The target is PhzF, a bacterial enzyme of phenazine biosynthesis. Its site is made mostly of loops. F72, A102, P119, P120 and L122 form a nonpolar patch, with strand residue V105 alongside. Another loop runs from D153 through G155 and P156, and the site continues over P180 and F181 to E205 and a helix carrying D130, D131 and T134.

Target sequence: MLRFTQVDVFTDRLTLGNPVAVVHDADDLTPEQMAAFARWTNLSETTFLLRPSDPRADYRLRIFTPGRELPFAGHPTLGSARAWLAAGGVPRGQSLVQECGAGTVDVRRDGERLAFAAPPLLRGGPVADDDVATIAGQVGVDPTEVVDAQWCDNGPGWVTLLLADAARVLALDPGPLTGPFADVGVVGPHPPGSEVDLEVRAFTETVEDPVTGSLNAAVGQWLVAAGRLPPSYVAAQGTRLGRRGRVHVSTEAGRTWVGGDTVLGVAGEVALP

The starting design is a 75-residue minibinder that meets the site with its N-terminal loop and first helix.

Starting sequence: SSPYPWYYSSPYEYLFELFKRQVKPLLYKFEVKMAKAGGEERRRIFEDFLRKLQAIYDEYLEDVREQFEKELREA

Here is the predicted structure of the unmutated complex.
Amino acid sequence: MLRFTQVDVFTDRLTLGNPVAVVHDADDLTPEQMAAFARWTNLSETTFLLRPSDPRADYRLRIFTPGRELPFAGHPTLGSARAWLAAGGVPRGQSLVQECGAGTVDVRRDGERLAFAAPPLLRGGPVADDDVATIAGQVGVDPTEVVDAQWCDNGPGWVTLLLADAARVLALDPGPLTGPFADVGVVGPHPPGSEVDLEVRAFTETVEDPVTGSLNAAVGQWLVAAGRLPPSYVAAQGTRLGRRGRVHVSTEAGRTWVGGDTVLGVAGEVALP
Amino acid sequence: SSPYPWYYSSPYEYLFELFKRQVKPLLYKFEVKMAKAGGEERRRIFEDFLRKLQAIYDEYLEDVREQFEKELREA
């Protein structure tokens, strides 16, 4: 029997965020057992906490989608850090240090809120006008509604459209994407004085992602540098899916941090060997 | 530290995915244009497609070579 935790991420209310399943003390599991369990849970990611091999690290983390292992993923990092702390983990310093396929990753603590540094962009920059027109059609907007567009690729290949306001973003209903662009973000600002600053939606060829760490990371890097958002802002995501994602993005000394609240949703044991 | 370990296990894996992501829209636009075209216009559309595909492929090869040379310098 291994300790098992399910954590809801980017929310302070259970069922309204992006969940992750966490298996504790998984050092004796094989990669095949990890992959089989991740496939069976069928969450976006399932993670496995291990003893670190790097003396600087507090724990080692392996991260699986139902189909493959990832070196790093944002919300699973936050959820696994929360699960590790809840199980009695004692960090060496103020930040937690995670060992994973990406090397060592800091998880910053701001009170009870956890954050990770945005991964580096692999591809940024402007989107060709005829591609903007194609992408706009895929999500059901007229190209003249697009204020700006950028490549926001830190791995998944996001391309993002900026619309004039959050109300327009919330009105979209493209369903699963068809056409040549598989991963499309659409963002729009809320009015000044609103509870949140930016509305974010992440469309894919299968399902809309409820709260997207990778997209929010790249969007933050883009829109703060462009002077369209302040260095600290809150994004809302998942409203059309019945969620209430809150992504806290902050830029400090040229680094972008992506954070959120976490909620322990399931605590128990799993009958893994 | 390389940005590729954050999502991909290999920078070569990423470069190939980037190539595929660039070709997919090009192929889509080619097929749409060919569906509407006839006669001499079809030849023009086909030659334009091949030129653009070659440019994407050349960029991919250049990126692969640059990644290899970077690895030699850092080794």

All structures and outcomes here come from a structural model, so they are plausible predictions that no experiment has checked. Each candidate makes one substitution in the template, the best design so far, and is compared with it.

The first candidate is P3K, in the binder's loop, where the proline rests against target P120 and L122. Predicted affinity is essentially unchanged. The lysine keeps the P120 contact but not the one with L122, and the template retains proline.

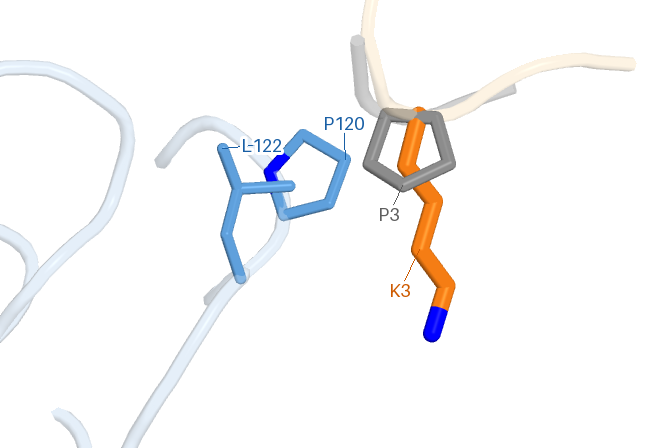
P3K beside target P120 and L122, with the old side chain in gray, the new one in orange and target residues in blue. In every panel, a dashed line is a polar contact in that particular model; the text counts only contacts that most of the models share.

S9L replaces a loop serine that only grazes target P71. The substitution is computed to be strongly unfavorable, and the model no longer places the binder with confidence. So faint a contact does not explain the loss. The loop may need a small or polar residue here to hold its shape.

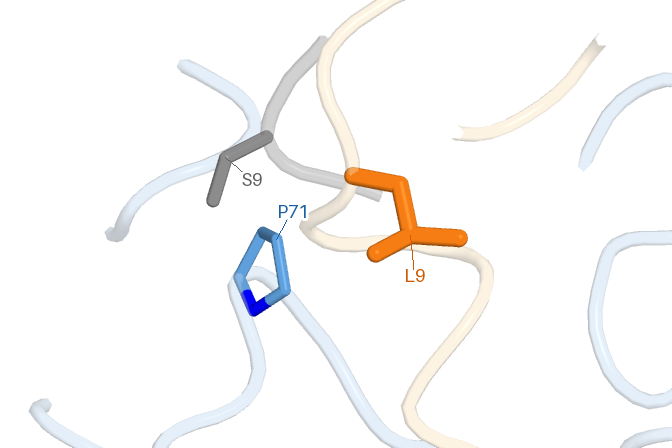
S9L near target P71, with the variant laid onto the earlier design's pose.

In the first helix, P25F alters a proline that sits against target P180 and F181. This candidate is a poorer predicted binder. Phenylalanine touches the same residues, but binder R21 loses its hydrogen bond to the P156 backbone, and binder K29 its salt bridge with D130. The bulky ring probably displaces the helix enough to disturb these neighbors.

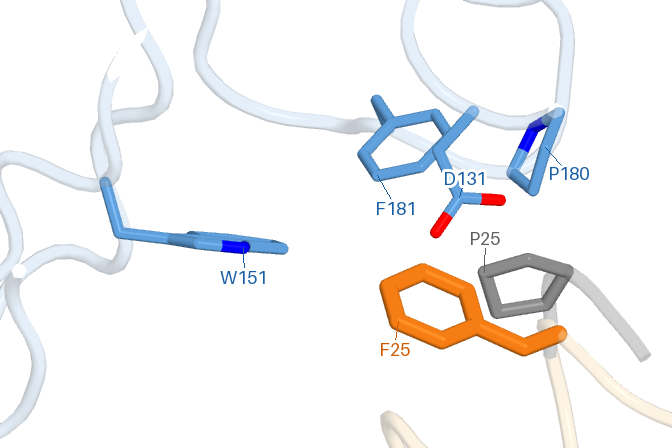
P25F with target D131, W151, P180 and F181.

Y8I changes a loop tyrosine that lies against target L122 and G155 and hydrogen bonds to the G155 backbone. Predicted affinity decreases sharply. No reliable binding position emerges, so the new contacts cannot be read. Isoleucine lacks both the ring and the hydroxyl, and either loss could be responsible.

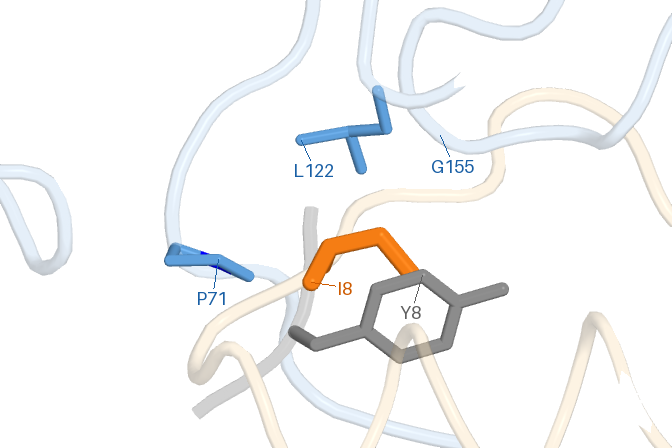
Y8I with target P71, L122 and G155.

Y4W enlarges another loop tyrosine, whose partner on the target is L122. The substitution is predicted to be harmless, though it brings no gain and is not kept. Tryptophan makes no lasting contact with the target, which suggests that the original contact contributes little.

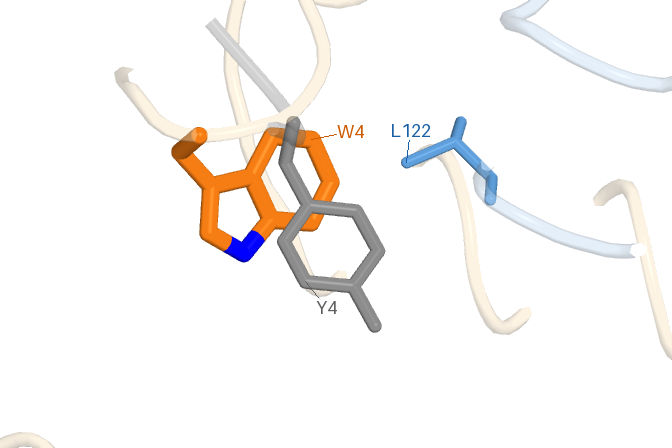
Y4W beside target L122.

Y28W makes the same exchange in the first helix, where the tyrosine leans on target T134 and P180. Predicted affinity stays about level. Tryptophan covers the same residues, so the larger ring seems to fit without finding anything more to hold. The template keeps Y28.

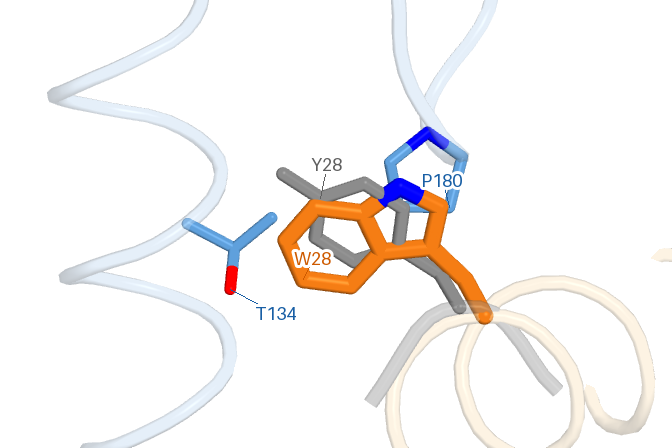
Y28W with target T134 and P180.

P5A replaces a loop proline that brushes target P71, G101 and A102. This is computed to be favorable, and the candidate becomes the template. Alanine touches those residues just as lightly, and binder W6 even loses its backbone hydrogen bond with target F72, so the contacts do not account for the gain. Removing the proline ring may let the loop settle more comfortably.

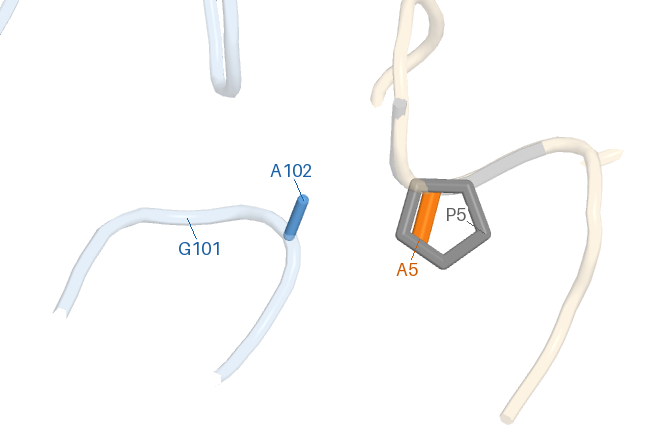
P5A near target G101 and A102.

Y8L returns to the tyrosine that contacts target L122 and hydrogen bonds to the G155 backbone. The result is a far poorer predicted binder, which again cannot be placed with confidence. Leucine branches farther from the backbone than isoleucine yet fares similarly, so branching is unlikely to be the problem. The position appears to need tyrosine's flat ring, its hydroxyl, or both.

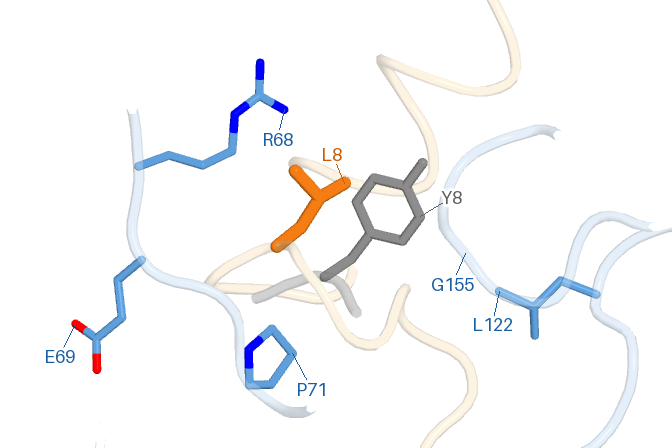
Y8L with target R68, E69, P71, L122 and G155.

P25V revisits the helix proline facing target P180 and F181. Predicted affinity increases, and V25 joins A5 in the template. Valine keeps both contacts, without the losses nearby that came with phenylalanine. A compact nonpolar side chain probably suits the space, and valine also restores a backbone NH that may steady the helix. Phenylalanine restores that NH too, so size seems to separate them.

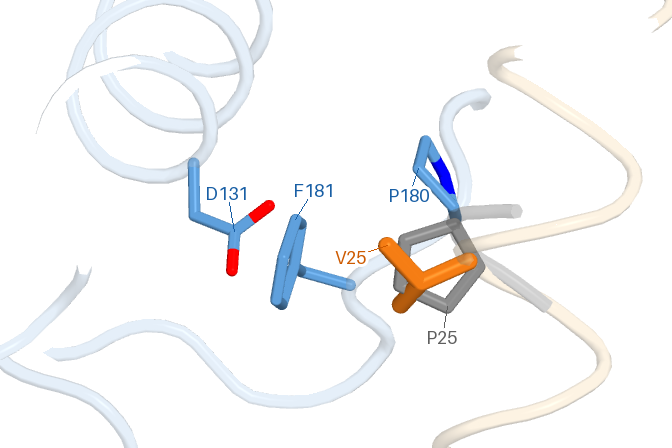
P25V with target D131, P180 and F181.

W6I changes the loop tryptophan that spans target F72, A102, V105, P119 and P120. The substitution is predicted to be harmful. Isoleucine holds on to F72 and P119 and regains the backbone hydrogen bond with F72, but it misses the other residues, and binder Y8 slips off target L122. The smaller side chain likely leaves too much of this nonpolar patch uncovered for a hydrogen bond to compensate.

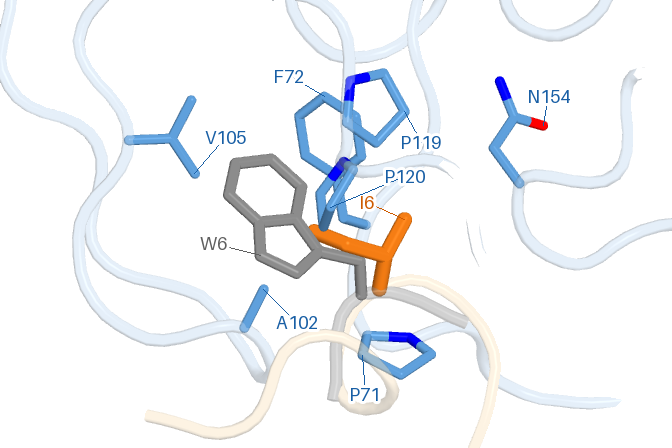
W6I with target P71, F72, A102, V105, P119, P120 and N154.

F46L lies in the binder's second helix, where the phenylalanine has no persistent contact with the target. It is computed to be neutral and is not kept. Leucine also stays clear of the target, and presumably serves the binder's own fold about as well.

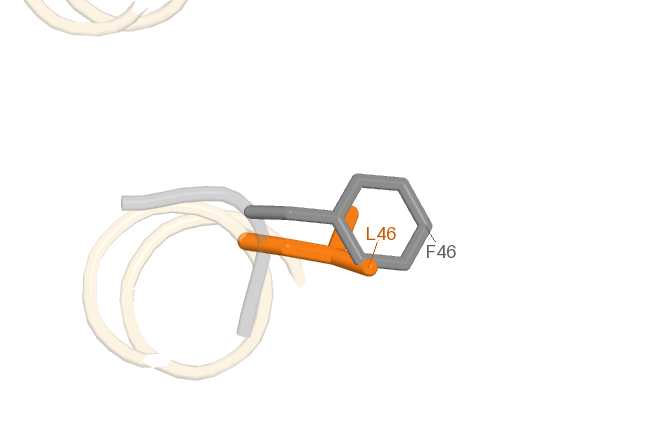
F46L, with no target residue close enough to be drawn.

P3K now comes up in the template carrying A5 and V25, where the proline contacts only target P120. This time the candidate is a better predicted binder, and K3 is carried forward. Lysine reaches both P120 and L122, probably using the nonpolar stem of its side chain. The same substitution made no difference earlier, so its value appears to depend on the background. A freer loop after P5A is a plausible cause, but no candidate separates that from P25V.

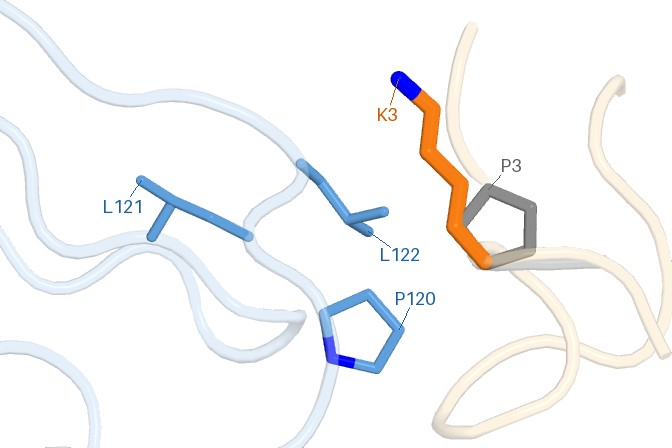
P3K with target P120, L121 and L122.

K29N replaces a lysine in the first helix that forms salt bridges with target D130 and D131. Predicted affinity hardly moves, and the template keeps lysine. Asparagine gives up both salt bridges and only skims D131 and T134. These charge pairs may add little because water competes for them at the edge of the interface.

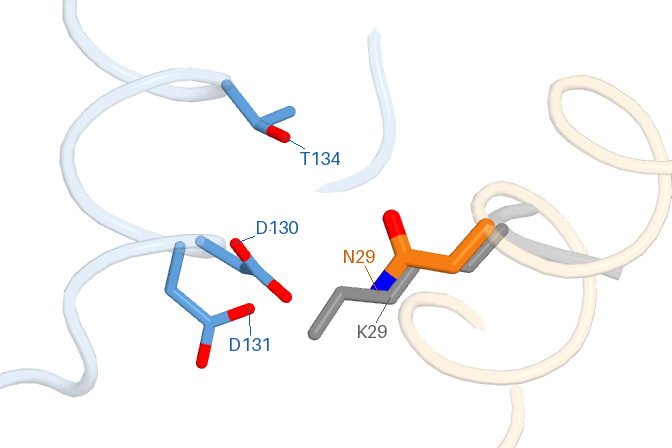
K29N with target D130, D131 and T134.

W6F puts a smaller ring in place of the tryptophan covering target F72, A102, V105, P119 and P120. The substitution is predicted to be harmless but no improvement, so W6 stays. Phenylalanine keeps all of those contacts except V105. Set beside the isoleucine result, this suggests that broad aromatic coverage matters more than tryptophan itself.

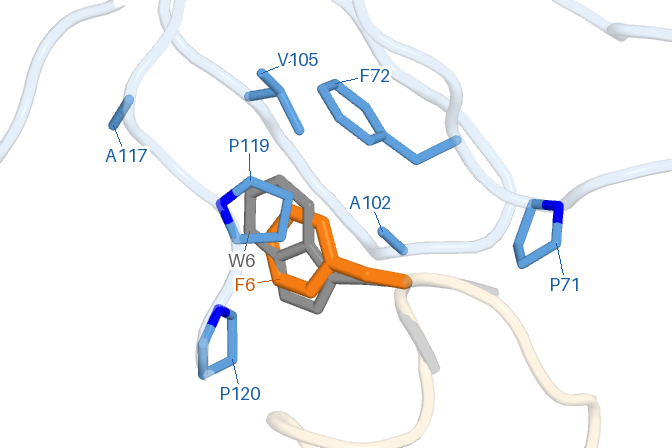
W6F with target P71, F72, A102, V105, A117, P119 and P120.

The best design combines P3K, P5A and P25V. It is a far better predicted binder than the start, and its interface is modelled with confidence.

Final sequence: SSKYAWYYSSPYEYLFELFKRQVKVLLYKFEVKMAKAGGEERRRIFEDFLRKLQAIYDEYLEDVREQFEKELREA

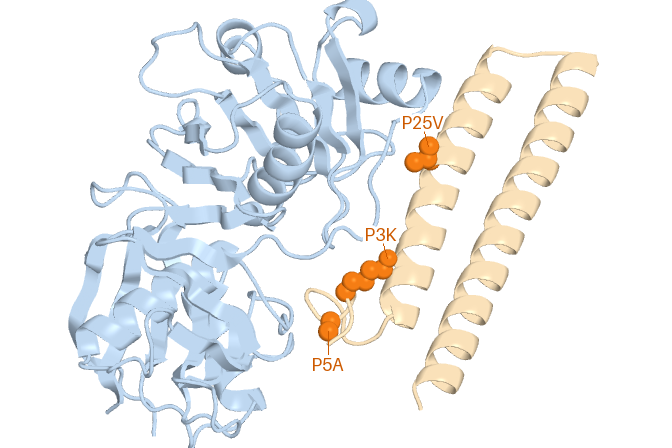
The whole final complex, with the target in pale blue, the binder in pale orange and the side chains that differ from the start as orange spheres.

For this target, the predictions favor a binder loop anchored by aromatic residues: tryptophan or phenylalanine at position 6, over target F72, A102, P119 and P120, and tyrosine at position 8, against target L122 and the G155 backbone. Around these they favor serine at 9, alanine at 5 and, once A5 and V25 are present, lysine at 3.

On the helix, they favor a compact nonpolar residue such as valine at 25, against target P180 and F181. Binder R21 pairs with target D153 and the G155 and P156 backbone, and binder K24 with target E205, though neither is tested by substitution. Positions 4, 28, 29 and 46 each tolerate the one alternative tried. The changes to avoid, by these predictions, are aliphatic replacements at 6 or 8, leucine at 9 and a bulky ring at 25.